Side-chain changes in a minibinder for a DUF2188 domain-containing protein

The starting design is a helical minibinder of 82 residues, modelled with its first helix lying across the strands and neighbouring loops of its target, a DUF2188 domain-containing protein.

Target sequence: MGKNQHVVPDKNGGWNVKGAGNSKATKHFDTKQPATDYARKISQNQGSELIIHNKDGRIAQKDSHGKDPHPPKG

Starting design: SELEASIDLRIAVFDGFKGVKNNPTAVRIFTRILLRMIRRSVKVAKSILETLSSPAGYTDMKKASSLRRMYREIKAEVLRVQ

A model of the two together, with the target as the first chain:
């Protein structure tokens, strides 16, 4: 089963891509767009969800690539 | 740090919800875990409710009675501890 991908702010600046669950995999980027592009590719390949967080840590948006049959608008 | 803890909590809540949403028994267990966390900290309580209320989570929340019940219970408890 594919792991959801979270794009989250780094406490020291920049952005990290984290896999869901017990995964500790993190890839760091200086800016948000490259992190988002990287995470989107993974979520698309795995059929999992891409979750984008704001700089304050709150969840801003979801891009559903999972098996959810009807991701309604937010 | 506080930011890291907040992010980890939101990830755990969101992904936990997505992992149990198709299993009513698992939803009930998850609800009990969340209620316990809510009763321990108002800050945690606000973060849990906000995560489940976000547009990313709310849409799935409406799809099943077990999920709607979980949301109602969580919201009520967060309001009670505030």
């Amino acid at each position: 089963m594919g792991k959801n991908q979270h794009v989250v702010p780094d406490k020291n600046g920049g952005w990290n891509v984290k896999g869901a669950g017990n995964s500790k995999a993190t890839k760091h980027f200086d800016t948000k767009q490259p992190a988002t592009d990287y995470a989107r590719k993974i979520s698309q390949n795995q059929g999992s969800e891409l979750i984008i967080h704001n700089k304050d840590g709150r969840i801003a948006q979801k891009d559903s690539h999972g098996k959810d049959p009807h991701p309604p608008k937010g | 740090s506080e930011l890291e803890a907040s992010i980890d909590l939101r990830i755990a809540v969101f992904d936990g919800f997505k992992g149990v949403k198709n299993n009513p028994t698992a939803v009930r267990i998850f609800t009990r875990i969340l209620l316990r966390m809510i009763r321990r900290s108002v800050k945690v309580a606000k973060s849990i409710l906000e995560t489940l209320s976000s547009p990313a989570g709310y849409t799935d929340m409406k799809k099943a009675s077990s999920l709607r019940r979980m949301y109602r219970e969580i919201k009520a408890e967060v309001l009670r501890v505030q």

All structures and binding outcomes here are computed, not measured.

Along the binder's first helix, I7 rests on target V8, P9 and G57, I11 on target H6, and F14 on target I51 and I59. Binder D15 hydrogen-bonds to target N4 and H6, while binder E4, D8 and K18 form salt bridges with target K11, K18 and E49, respectively. Binder R10 and E50 both meet target R58. Each round mutates the best design so far and is compared with it.

Q: Is R10→M likely to strengthen binding?

A: No, it probably weakens it greatly. Binder R10, in the first helix, lies against target R58 although both are positive. Methionine removes that repulsion, yet the variant cannot be placed on the target with confidence. The arginine may contribute more through its shape or polar tip than its charge costs.

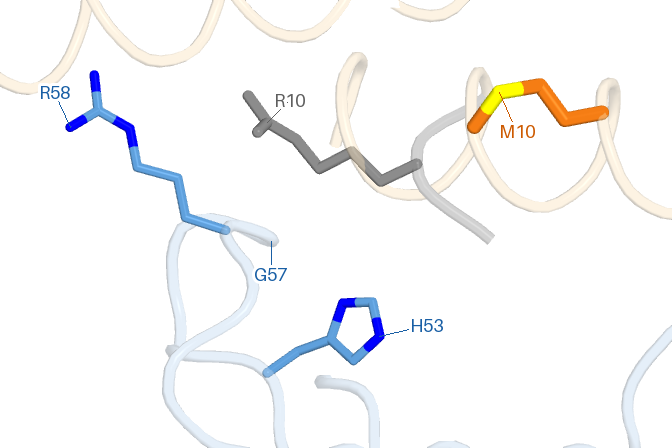
R10→M laid onto the earlier design's pose, with the old side chain in gray, the new one in orange and target H53, G57 and R58 in blue. Only one of the repeated predictions is pictured each time, with dashes for its possible hydrogen bonds; the text goes by what most predictions agree on, which may be fewer bonds.

Q: Does S54→R strengthen the binder's modelled hold on the target?

A: Yes, predicted binding is stronger. Binder S54 sits in a loop and only grazes target I59. The arginine makes no consistent target contact in this model, so the contacts do not explain the gain. S54→R is carried forward.

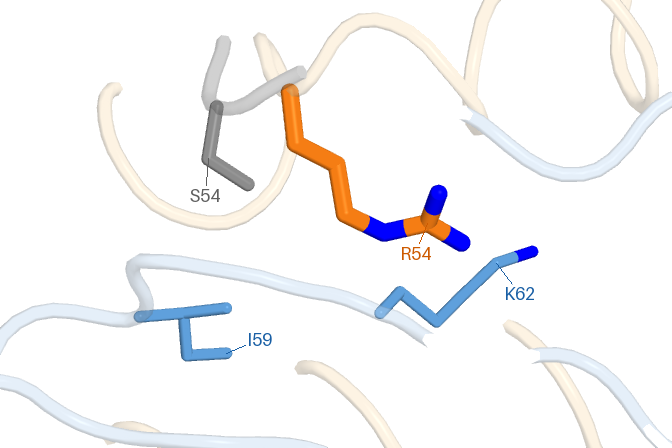
S54→R, shown with target I59 and K62.

Q: How does I7→M + T59→Y compare with the best design so far in predicted affinity?

A: It falls far short. Binder I7 fits against target V8, P9 and G57, while T59, in the fourth helix, just brushes target D68. With both changed, no reliable bound arrangement emerges. A longer chain at 7 or a bulky ring at 59 could spoil the fit, and the round cannot separate the two.

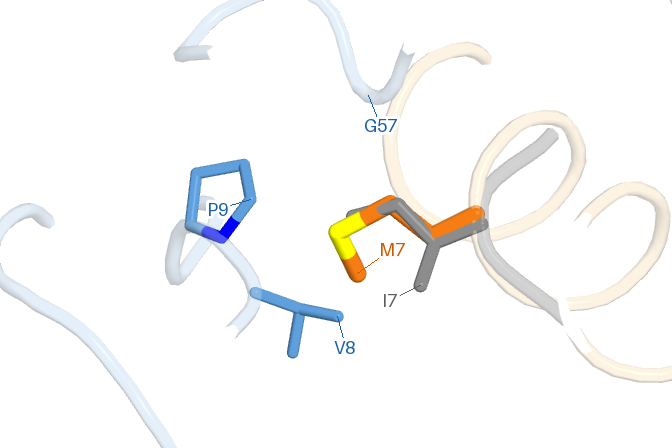
I7→M beside target V8, P9 and G57.

Q: Is the R10→P variant predicted to bind more strongly?

A: No, it appears to bind far more weakly. Binder R10 again gives up its place against target R58, and the binder's position becomes uncertain. Proline tends to break helices, but since methionine also fares badly here, losing the arginine may be the shared cause.

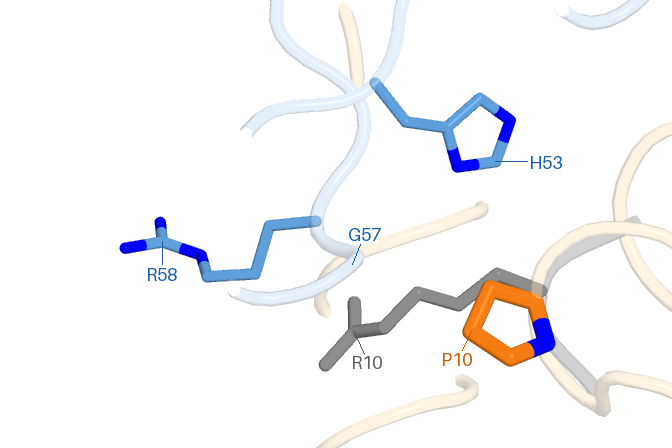
R10→P laid onto the earlier design's pose, with target H53, G57 and R58.

Q: Is K18→E + Y71→R likely to strengthen binding?

A: No, it is probably neutral. Binder K18 pairs with target E49 but sits near the positive target K62. Glutamate reverses this, pairing with K62 and facing the negative E49, so one compromise seems to replace another. Binder K21 also comes near target K62. Position 71, in the fifth helix, has no lasting contact with either side chain. Neither mutation is kept.

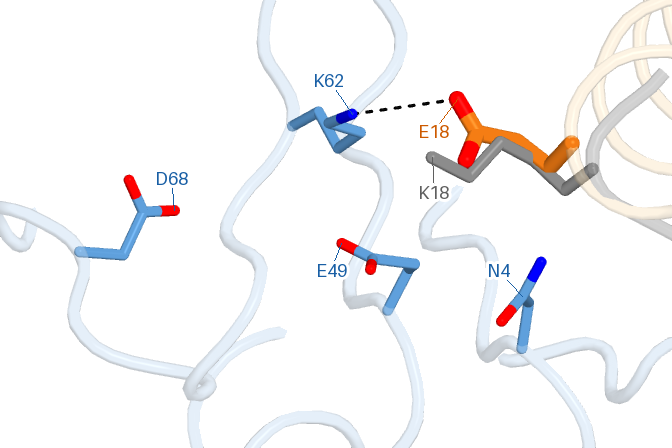
K18→E among target N4, E49, K62 and D68.

Q: Does E50→Q tighten the predicted hold on the target?

A: No, computed binding stays roughly where it was. In the best design so far, E50 of the binder's third helix leans on target R58 without the salt bridge seen at the start. Glutamine keeps that contact, although the binder shifts, which suggests the charge is adding little here.

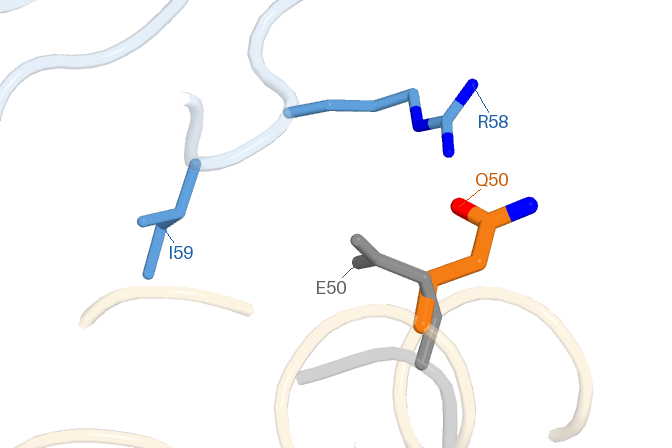
E50→Q next to target R58 and I59.

Q: How does the expected affinity of E50→S compare with that of the best design so far?

A: It matches it closely. The short serine hardly reaches target R58, where glutamate lay against it. That packing appears dispensable, but removing it gains nothing, so binder E50 stays.

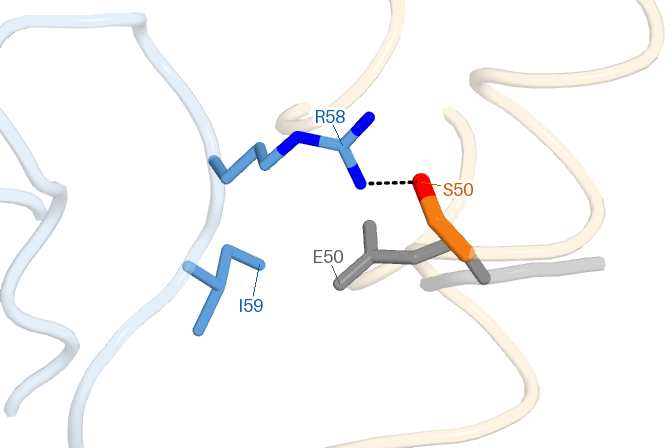
E50→S next to target R58 and I59.

Q: Is the G57→V variant predicted to bind more strongly?

A: Yes, it appears to. Neither residue at binder position 57, in the fourth helix, holds a contact with the target in this comparison. Binder R54 comes near the like-charged target R58, which does not explain a gain. Replacing a flexible glycine may steady this part of the binder. G57→V is carried forward with S54→R.

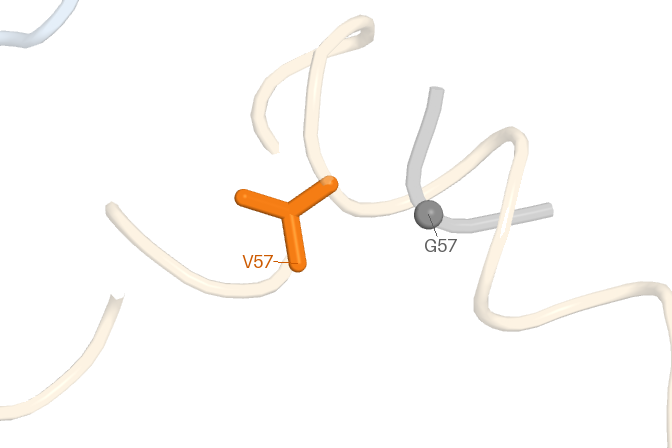
G57→V, with no target residue close enough to be drawn.

Q: Is I11→T likely to strengthen binding?

A: No, it probably weakens it sharply. Binder I11 lies on target H6 in the middle of the first helix's binding face, and with threonine the complex has no dependable arrangement. Threonine offers less nonpolar surface while remaining branched next to the backbone, a combination that may suit this spot poorly.

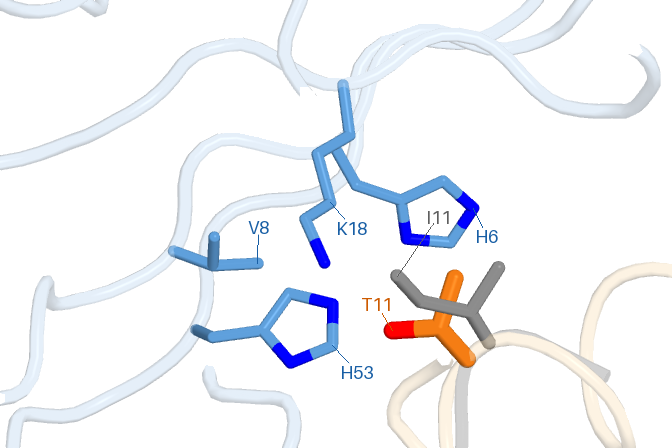
I11→T laid onto the earlier design's pose, with target H6, V8, K18 and H53.

Q: Does S1→D + D15→E strengthen the modelled hold on the target?

A: No, predicted binding gets weaker. At the binder's tip, D1 settles against target K11, which serine only skimmed. Binder E15 keeps the hydrogen bonds to target N4 and H6, but its packing moves from H6 to target N4 and A20, and binder K18 stops resting on target E49. The longer acid may fit less neatly, though neither mutation is tested alone.

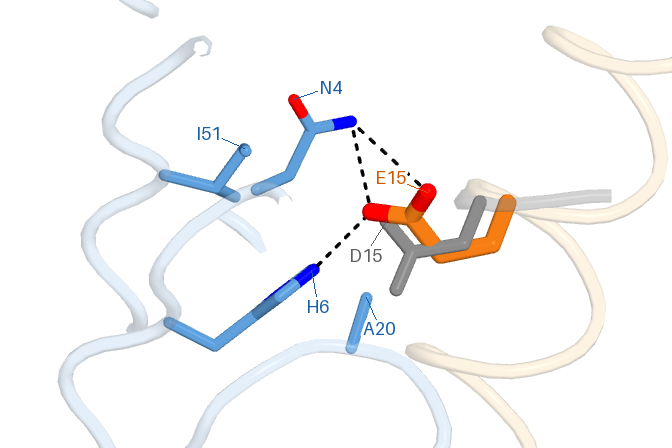
D15→E with target N4, H6, A20 and I51.

Q: How does K18→S + E50→D compare with the best design so far in predicted affinity?

A: It outperforms it. Binder S18 hydrogen-bonds to target N4 and E49, giving up lysine's salt bridge to E49 but also its repulsion with target K62. Binder D50 adds a salt bridge to the packing against target R58. Binder K21 now pairs with target E49 and D68 and lies against P72, perhaps because the small, neutral serine leaves it room. The credit belongs to the pair, and both mutations are carried forward.

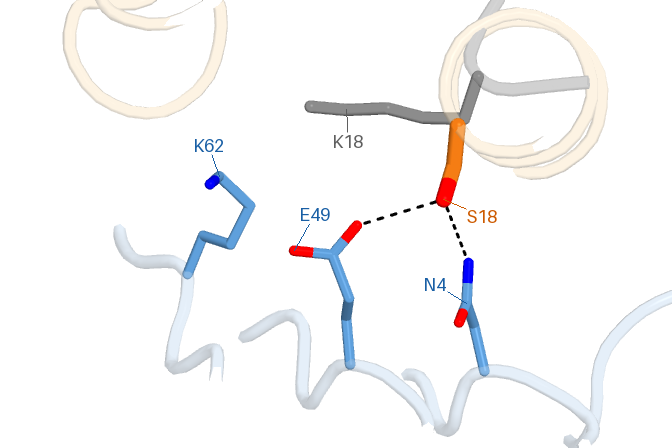
K18→S with target N4, E49 and K62.

Q: Is the D60→R + S65→N variant predicted to bind more strongly?

A: No, it appears to bind more weakly. Binder D60, in the fourth helix, pairs with target K62 and touches P72, despite the nearby target acids E49 and D68. Arginine pairs with E49 instead. Binder F14 gains contact with E49, but binder K21 loses its salt bridges and its packing against P72, so the arginine may be competing with it. In the fifth helix, N65 also loses serine's hydrogen bond to the backbone of target G74, which could matter as much.

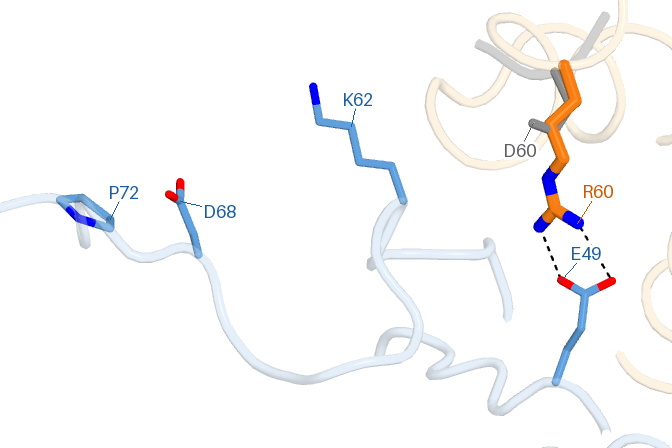
D60→R among target E49, K62, D68 and P72.

Q: Is A56→L likely to strengthen binding?

A: No, it probably weakens it. Binder A56, in the fourth helix, sits against target Q61, and leucine reaches target I59 and K62 as well. Elsewhere, however, binder S18 loses its hydrogen bond to target E49, K21 its backbone hydrogen bond to target K73, and R54 its packing against target R58. The added bulk seems to buy local contact at the expense of the wider fit.

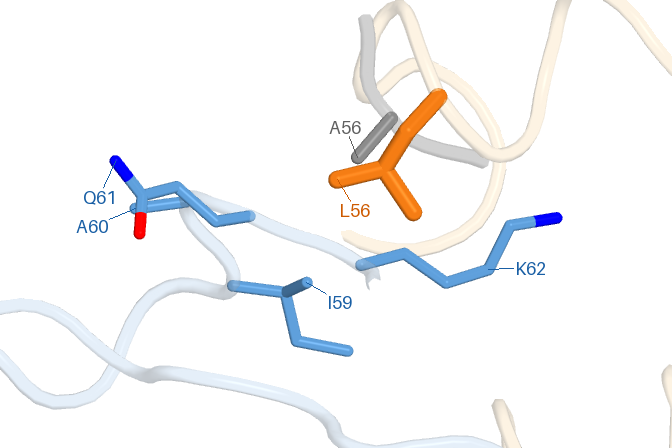
A56→L beside target I59, A60, Q61 and K62.

Q: Does I11→S + A64→S improve the computed hold on the target?

A: No, predicted binding stays about the same. Binder S11 still touches target H6 and adds a hydrogen bond to it, but lacks isoleucine's contact with target K18. In a binder loop, S64 loses alanine's faint contact with target P72, K73 and G74. Binder L3 and F14 gain contact with target D56 and E49, respectively, while I7 leaves target G57, F14 leaves target H6 and K21 no longer pairs with target D68. Unbranched serine may make up for lost packing with a bond that threonine cannot place well, though the second mutation clouds the comparison. Neither is kept.

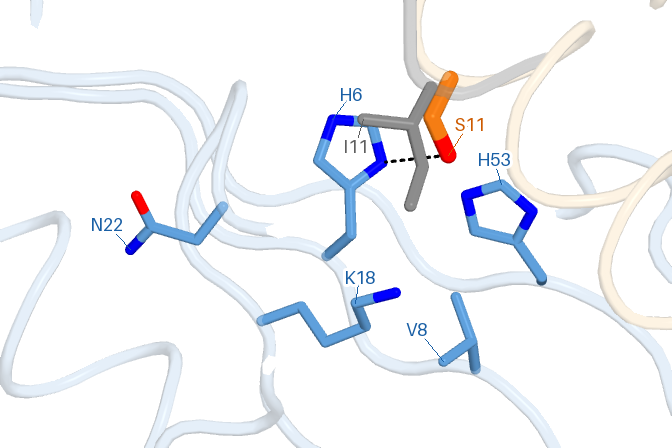
I11→S with target H6, V8, K18, N22 and H53.

Q: Where does A56→W stand against the best design so far in expected affinity?

A: It falls far short. Tryptophan trades alanine's contact with target Q61 for target I59 and K62. As with leucine, the hydrogen bonds from binder S18 to target E49 and from binder K21 to target K73 disappear, and now binder N22 also leaves K73. The two substitutions suggest that position 56 has little room to spare.

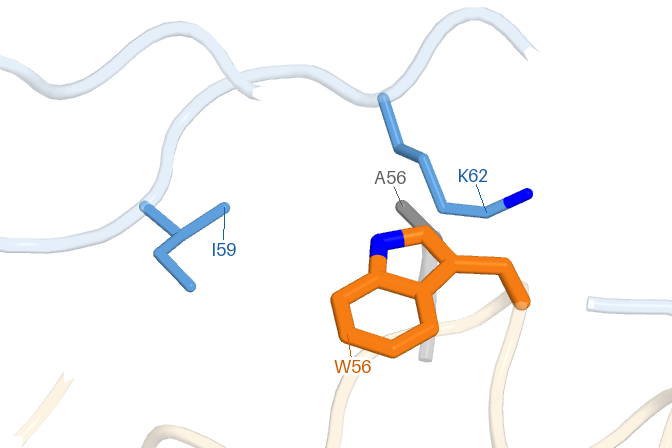
A56→W with target I59 and K62, the old binder laid onto the new pose.

Q: Is the D15→L + K21→Y variant predicted to bind more strongly?

A: No, it appears to bind much more weakly. Binder D15 hydrogen-bonds to target N4 and H6. Further along the first helix, K21 pairs with target E49 and D68, rests on H70 and P72, and bonds backbone to backbone with K73. The variant finds no convincing placement. Leucine's side chain cannot hydrogen-bond and tyrosine has no positive charge, so either change could be responsible.

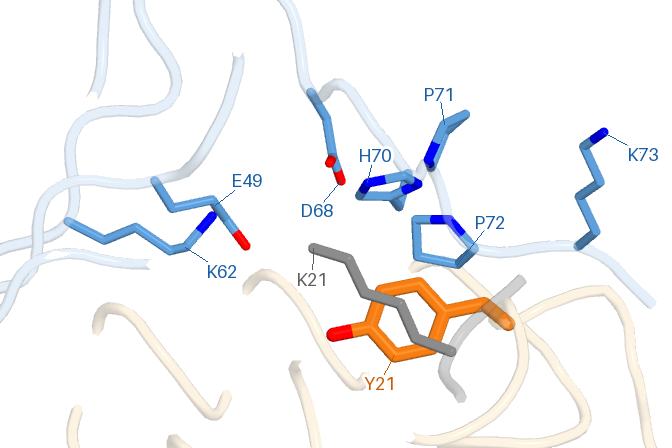
K21→Y laid onto the earlier design's pose, with target E49, K62, D68, H70, P71, P72 and K73.

Q: Is K63→Y likely to strengthen binding?

A: No, it probably weakens it severely. Binder K63, in the fourth helix, lies against target P72, whereas tyrosine finds no stable partner. Binder T59 gains a hydrogen bond to target K62, but binder K21 loses its links to target D68, P72 and K73. A flexible lysine may accommodate the target's tail better than a rigid ring does.

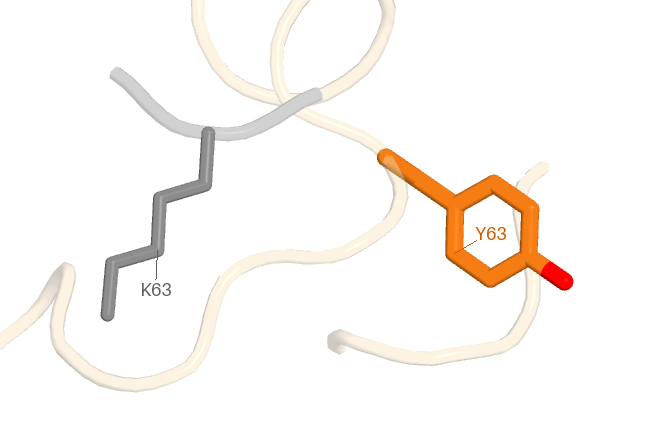
K63→Y, the old binder laid onto the new pose, with no target residue near enough to be drawn.

The best design overall carries K18→S + E50→D + S54→R + G57→V and is predicted to bind far better than the start.

Final design: SELEASIDLRIAVFDGFSGVKNNPTAVRIFTRILLRMIRRSVKVAKSILDTLSRPAVYTDMKKASSLRRMYREIKAEVLRVQ

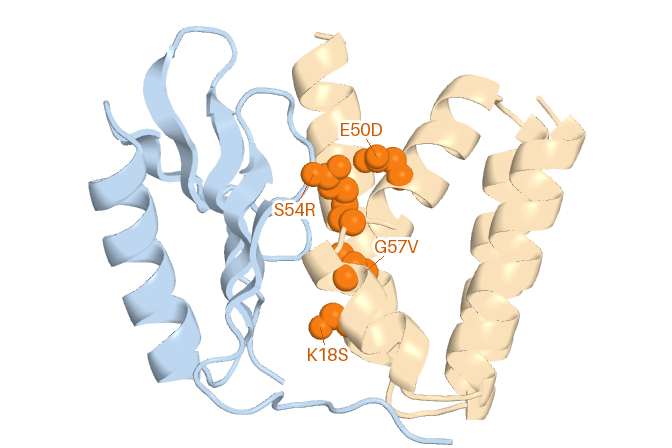
The whole final complex, with the target in pale blue, the binder in pale orange and the side chains that differ from the start as orange spheres.

The predictions favor a binder whose first helix lays nonpolar I7, I11 and F14 over target V8, P9, H6, I51 and I59. Around them, binder E4 and D8 meet target K11 and K18, and the short acid D15 bonds to target N4 and H6. Arginine is favored at binder position 10 despite the nearby target R58. Serine at 11 appears tolerated, at least alongside A64→S.

They also favor a small polar residue at binder position 18 together with aspartate at 50, facing target E49 and R58, respectively. Binder K21, D60 and K63 gather around P72 in the target's tail, with K21 pairing with target E49 and D68, and D60 with target K62. Arginine at 54 and valine at 57 each help, and both touch target I59 in the final model, though neither does so when introduced.

The predictions argue against bulk at binder position 56, methionine or proline at 10, threonine at 11 and tyrosine at 63. The evidence against changing binder I7, D15, K21 and D60 is less direct, since each changes only in a pair. Above all, they caution against gaining a local contact while loosening the binder's modelled hold on the target's tail.